The target was LADA_0F14906g1_1, from Lachancea.

Target sequence: MFKIAFQRPIAARPAVLRTLRFQSTVTQLESLQDFQKAVANKNLSVIDFYATWCGPCKAIAPHFEKLSEKNPEVDFYRVDVDNSPDVAGYCGVSAMPTFLLAKESQTVGKVVGADVRGLTQAISDLKN

Starting minibinder sequence: DVDRFMDRAFAEARRARDFREYLRISIRVHEYFERHYPGDPELERRYLRELRRIAERKFSRMQ

Folding the sequences together gives this model.
Amino acid sequence: MFKIAFQRPIAARPAVLRTLRFQSTVTQLESLQDFQKAVANKNLSVIDFYATWCGPCKAIAPHFEKLSEKNPEVDFYRVDVDNSPDVAGYCGVSAMPTFLLAKESQTVGKVVGADVRGLTQAISDLKN
Amino acid sequence: DVDRFMDRAFAEARRARDFREYLRISIRVHEYFERHYPGDPELERRYLRELRRIAERKFSRMQ
Repeated sequence: MFKIAFQRPIAARPAVLRTLRFQSTVTQLESLQDFQKAVANKNLSVIDFYATWCGPCKAIAPHFEKLSEKNPEVDFYRVDVDNSPDVAGYCGVSAMPTFLLAKESQTVGKVVGADVRGLTQAISDLKN
Repeated sequence: DVDRFMDRAFAEARRARDFREYLRISIRVHEYFERHYPGDPELERRYLRELRRIAERKFSRMQ
């Protein structure tokens, strides 16, 4: 009866390297306090207002993630309007998806709908 | 009575003409649970499942 091959030792890689590769740059906001803190920053903030049942919201989500990777100087957030309807109401959201662009507690832009080109342009125009 | 409040909220949500009207109802529901059941977010989440189904049927095709 043949003995089966040895398991090789698993090469230990620092968890930090794996975390840096797959770390999400889009942060979920759940409370009005967290929203207000986030948009107080002098850096541009972009907030994706979405719902889990919204088809166009799902369609643009991968593009939003890609934008967050390409614009590390911009802070990217998302808000589930069903979990945090107070945040959506505070921002005057009336359609989905809606992307709010803010600096220093001021709305500086808004993109309504799954408009990848419009969102990309708004970020480029407002990030500096 | 939570059930009576939520039955009314569901009926209003079914009649909502657009997302803004739905969101107004969703805010009122959230405020009701914060006021009357502040230590029990799971109770709110149980009723939210039906509210979300109503929204899905009405608004899932937003363009």

Nothing was measured in the laboratory; all structures and effects on binding were computed.

## Design 1: S60L

Following S60L, the target was predicted to be bound more weakly than by the starting sequence, which remained the working design. S60, in the binder's C-terminal loop, had formed a backbone-to-backbone hydrogen bond with target G55. With leucine, the binder could not be placed reliably, so the cause was unclear.

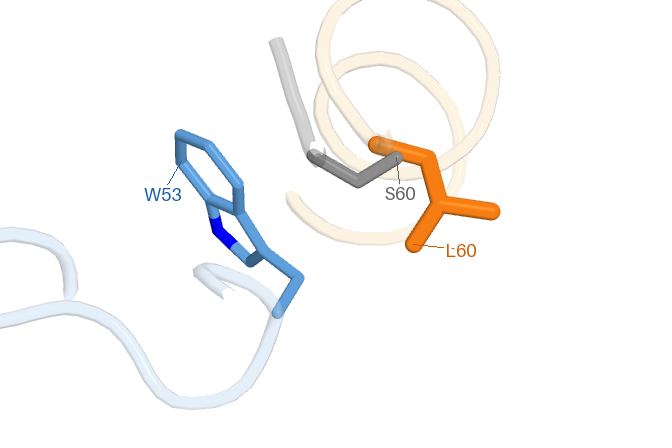
S60L near target W53, with the old side chain in gray, the new one in orange and the target in blue. Only one of the repeated predictions is pictured each time, with dashes for its possible hydrogen bonds; the text follows the consensus of the predictions, so the two can differ.

## Design 2: L23F

In the model, L23F rendered the binder far less sticky toward the target, and the change was dropped. L23, on binder helix 2, had rested against target P85 and A88. Phenylalanine gave no dependable binding geometry, possibly because its ring was too bulky for that space.

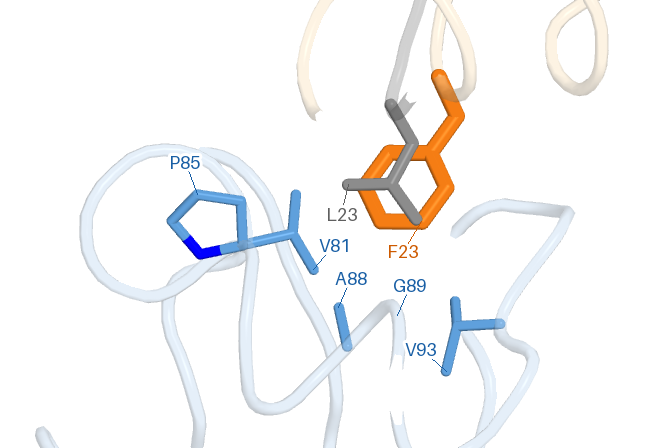
L23F with target V81, P85, A88, G89 and V93.

## Design 3: E56A

Introduced into binder helix 3, E56A improved the predicted affinity and became part of the working design. Both glutamate and alanine lay against target W53, so the contacts alone did not explain the gain. A methyl group may have suited the indole ring better than a long, charged side chain that is costly to shield from water.

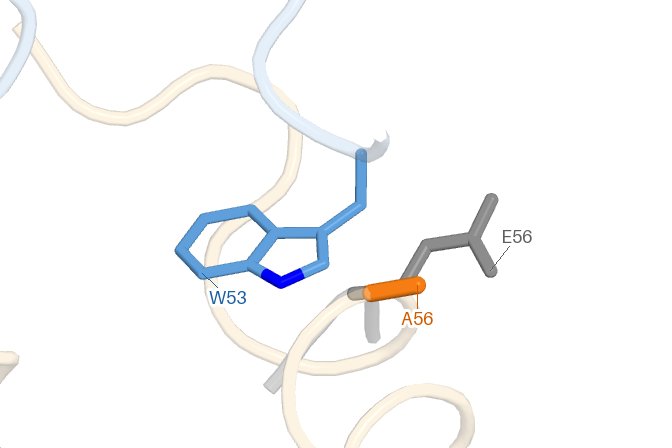
E56A beside target W53.

## Design 4: A56M

After A56M, computed binding was weaker than for the working design, and alanine was kept. Methionine still touched target W53, but the backbone hydrogen bond between binder S60 and target G55 was lost. The longer side chain may have pushed the end of helix 3 away from the target.

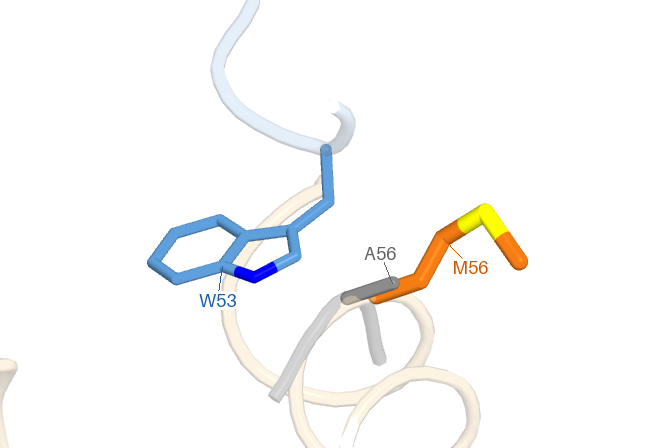
A56M beside target W53.

## Design 5: D3E

D3E left the binder's predicted hold on the target about the same and was not carried forward. Neither acidic residue at this helix 1 position made lasting contact with the target. Elsewhere, binder L48 came against target N83, without evident benefit.

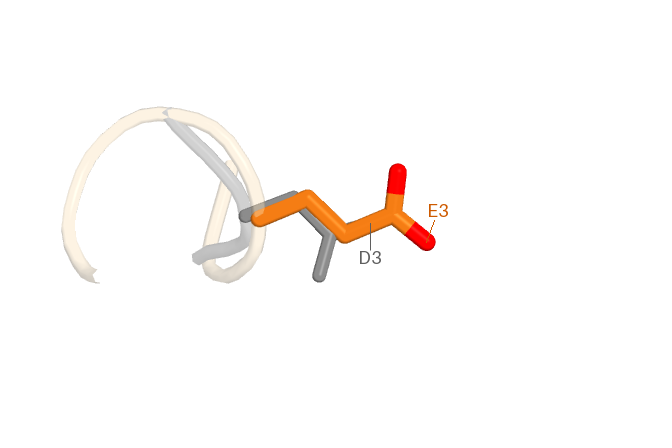
D3E, with no target residue near enough to be drawn.

## Design 6: A55L

Placed in binder helix 3, A55L severely compromised the modelled affinity and was rejected. Alanine had sat against target W53, whereas leucine made no stable contact. Binder F19 lost W53 and gained target A95, while binder Y22 now touched and hydrogen-bonded to W53. The salt bridge from binder R52 to target D80 and the bond from binder S60 to target G55 also disappeared. The added bulk appeared to have rearranged the interface around the tryptophan.

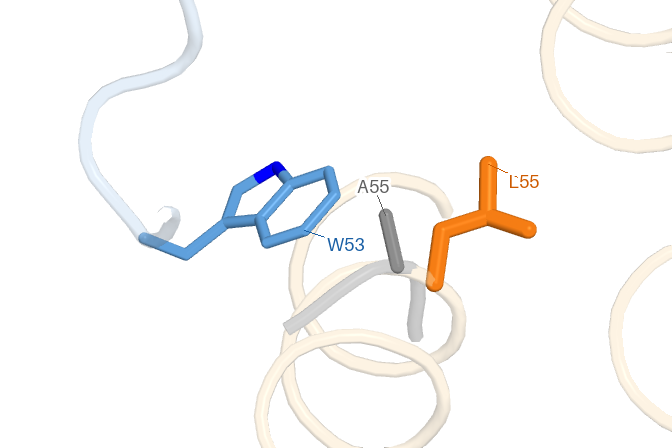
A55L beside target W53.

## Design 7: A55Q

Following A55Q, the target was expected to be bound far more weakly than by the working design, which kept A55. No trustworthy complex emerged. Glutamine, longer and more polar than alanine, probably could not reproduce its close approach to target W53.

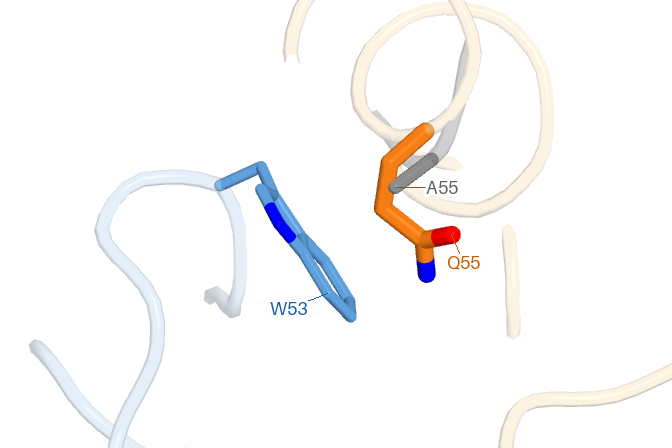
A55Q beside target W53.

## Design 8: H30Y

H30Y made the binder adhere far less well in the prediction and was discarded. Tyrosine at this helix 2 position lay against target P85 and D86, as histidine had, so the contacts did not account for the loss. The smaller imidazole may have been a better polar partner for D86.

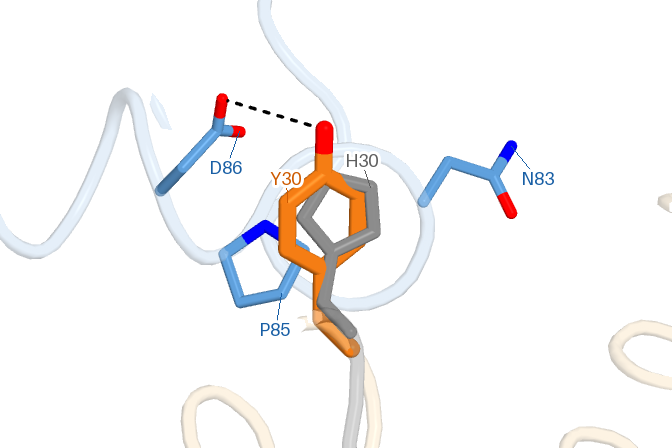
H30Y with target N83, P85 and D86.

## Design 9: I27Q

Introduced into binder helix 2, I27Q gave a much lower predicted affinity and was not retained. Isoleucine had pressed against target P85, whereas glutamine only grazed P85 and G89. A polar amide was probably a poor substitute for a branched hydrocarbon against the proline ring.

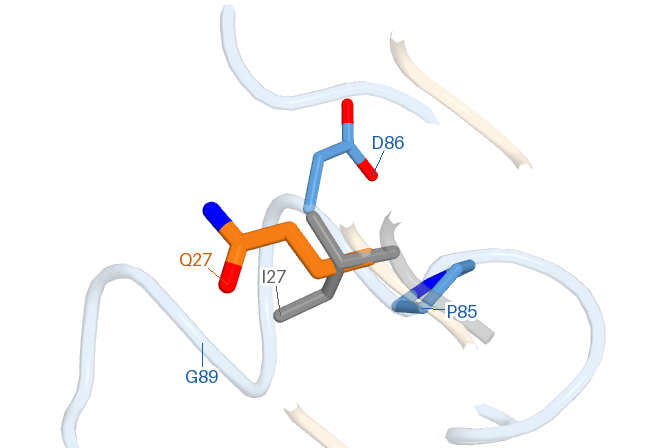
I27Q with target P85, D86 and G89.

## Design 10: I27R

With I27R, modelled binding was weaker than for the working design, and isoleucine stayed. Arginine maintained the contact with target P85 and also reached G89. Its long aliphatic stem may have partly replaced isoleucine, consistent with a smaller loss than glutamine caused.

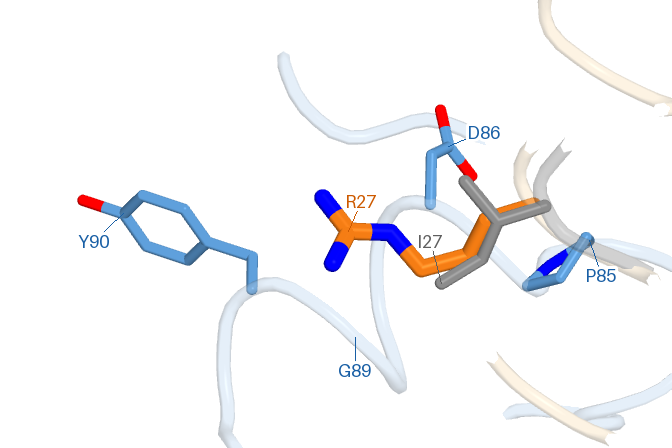
I27R with target P85, D86, G89 and Y90.

## Design 11: R4D

R4D rendered the binder neither appreciably more nor less sticky in the model and was not adopted. Neither residue at this helix 1 position engaged the target consistently. Binder E34 came close to the similarly charged target D86, with no apparent net penalty.

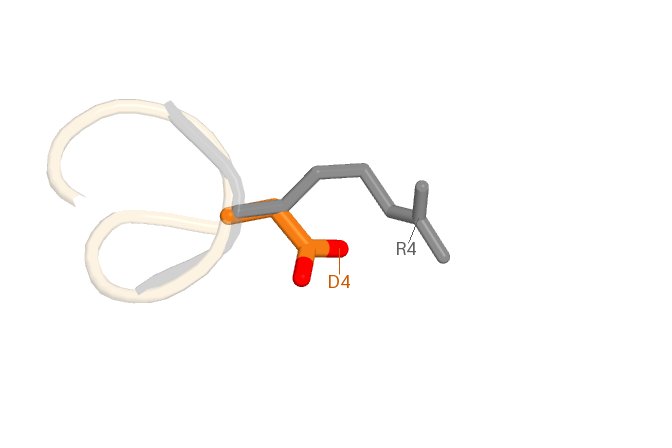
R4D, with no target residue within drawing range.

## Design 12: L23A

In binder helix 2, L23A sharply reduced the computed affinity, so leucine was retained. The alanine variant had no reliable position on the target. Its methyl group was probably too short to fill the space that leucine had occupied against target P85 and A88.

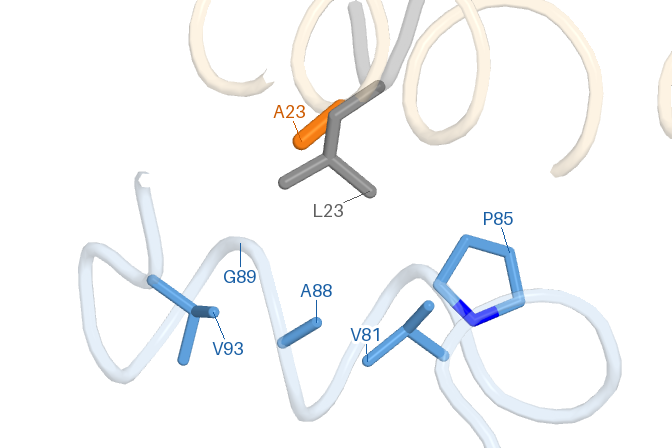
L23A with target V81, P85, A88, G89 and V93.

## Design 13: I27Y

Following I27Y, predicted binding fell far below that of the working design, and the change was dropped. The complex was too uncertain for new contacts to be assigned. A large, rigid ring may not have fitted where isoleucine had met target P85.

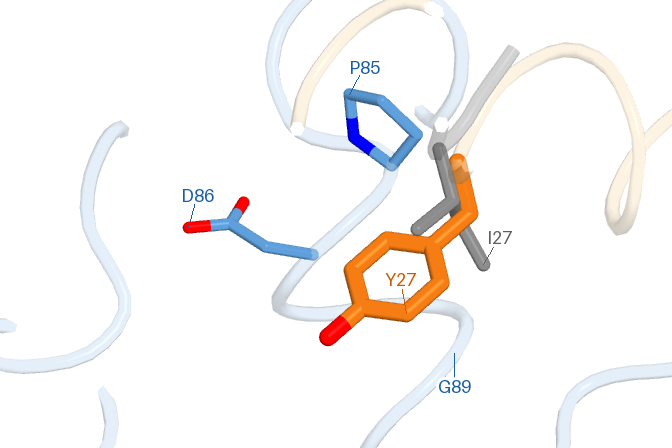
I27Y with target P85, D86 and G89.

## Design 14: A55D

A55D greatly loosened the binder's predicted grip and was rejected. No well-defined bound arrangement was obtained. Aspartate would have brought both extra bulk and a negative charge to alanine's contact with target W53, and either could have been responsible.

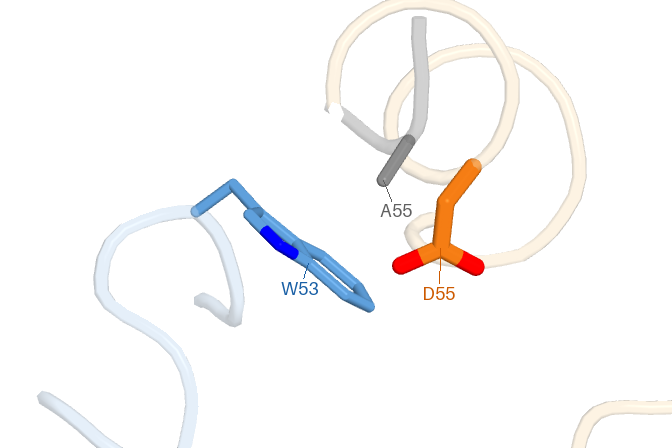
A55D beside target W53.

## Design 15: L23W

Introduced into the binder, L23W gave a far poorer expected affinity and was set aside. Leucine's contacts with target P85 and A88 gave way to an uncertain placement. Together with the phenylalanine and alanine results, this suggested a site that required a medium-sized aliphatic side chain.

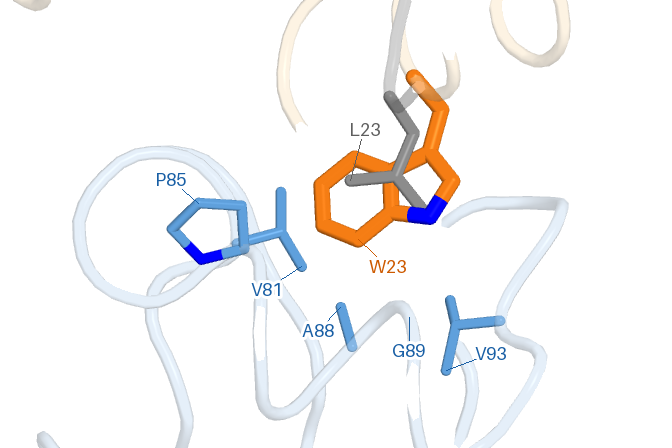
L23W with target V81, P85, A88, G89 and V93.

## Design 16: E44R

After E44R, the target was predicted to be bound far more tightly, and the change joined E56A in the working design. Glutamate at this helix 3 position had made no persistent contact, whereas arginine hydrogen-bonded to the backbone of target D82 and N83. Binder R52 gave up its hydrogen bond to N83. The gain probably reflected arginine's reach and its ability to donate hydrogen bonds to backbone carbonyls, perhaps aided by its positive charge near an acidic stretch of the target.

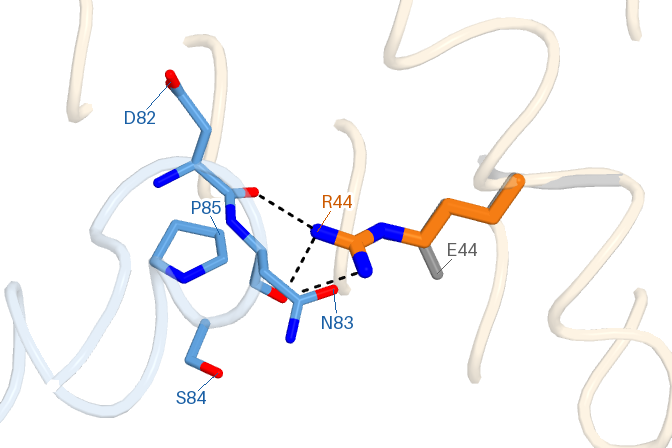
E44R with target D82, N83, S84 and P85.

## Design 17: R44H

R44H made the modelled binder less sticky than the working design, which kept arginine. Histidine lost the bonds to the backbone of target D82 and N83 and formed no lasting contact of its own, presumably because it was too short. Binder R52 regained its hydrogen bond to N83, but this did not compensate.

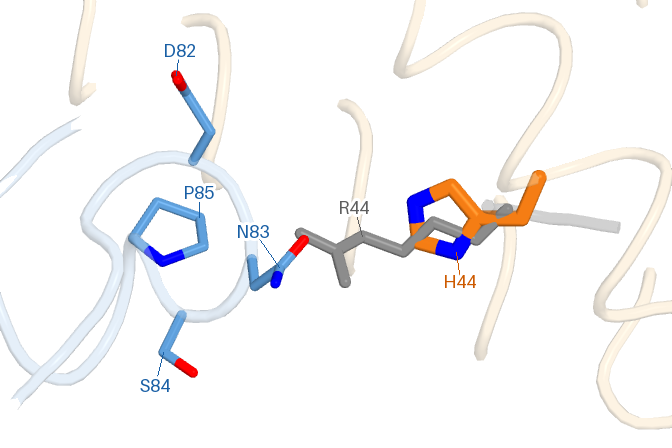
R44H with target D82, N83, S84 and P85.

## Design 18: A55I

Placed in the working design, A55I greatly lowered the predicted affinity and was not kept. Isoleucine touched target W53 just as alanine had, so the contacts offered no direct explanation. Every replacement tried at position 55 was larger than alanine, which pointed to limited room regardless of polarity.

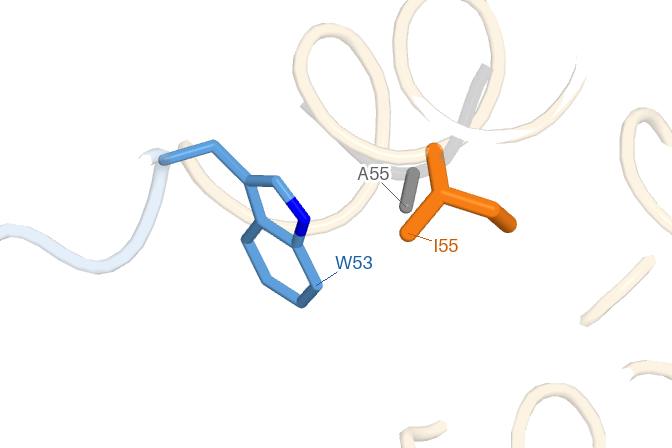
A55I beside target W53.

## Final design and interface preferences

The best design carried E56A and E44R and was predicted to bind far better than the starting sequence, with a confidently modelled interface.

Final sequence: DVDRFMDRAFAEARRARDFREYLRISIRVHEYFERHYPGDPELRRRYLRELRRIAARKFSRMQ

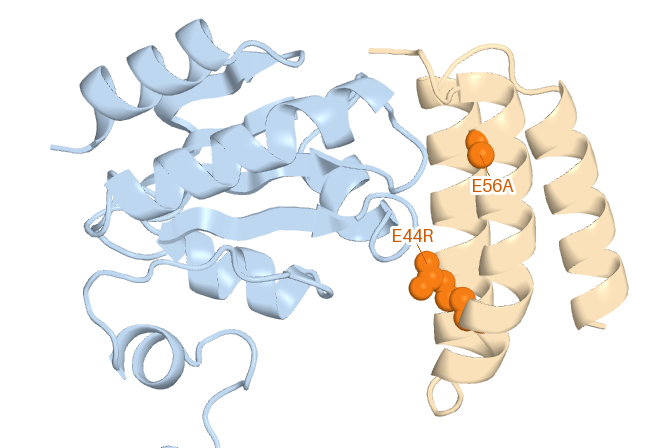
The whole final complex, with the target in pale blue, the binder in pale orange and the changed side chains, R44 and A56, as orange spheres.

Around target W53, the predictions favored a close, nonpolar fit, supplied by binder F19, A55, A56 and F59. Alanine was preferred at position 56 and strongly preferred at 55. F19 also contacted target V81, V93, S94 and M96, although neither phenylalanine was varied. Nearby, binder S60 bonded through its backbone to target G55 and was preferred to leucine.

Around target P85, they favored the existing face of binder helix 2: a medium-sized aliphatic leucine at 23, a branched, nonpolar isoleucine at 27 and histidine at 30, which in the final design also hydrogen-bonded to target D86.

Along target D80 to N83, they favored hydrogen-bond donors and long, basic side chains. Binder R44 reached the backbone of D82 and N83, which neither glutamate nor histidine did. Binder R52 formed salt bridges with D80 and D82, and binder Y22 hydrogen-bonded to D82, though these two positions were not tested.

The predictions argued against larger residues at binder positions 55 and 56, aromatic rings at 23 and 27, truncation at 23, polar or charged side chains at 27 and tyrosine at 30. The changes at positions 3 and 4 of helix 1, away from the target, made little difference.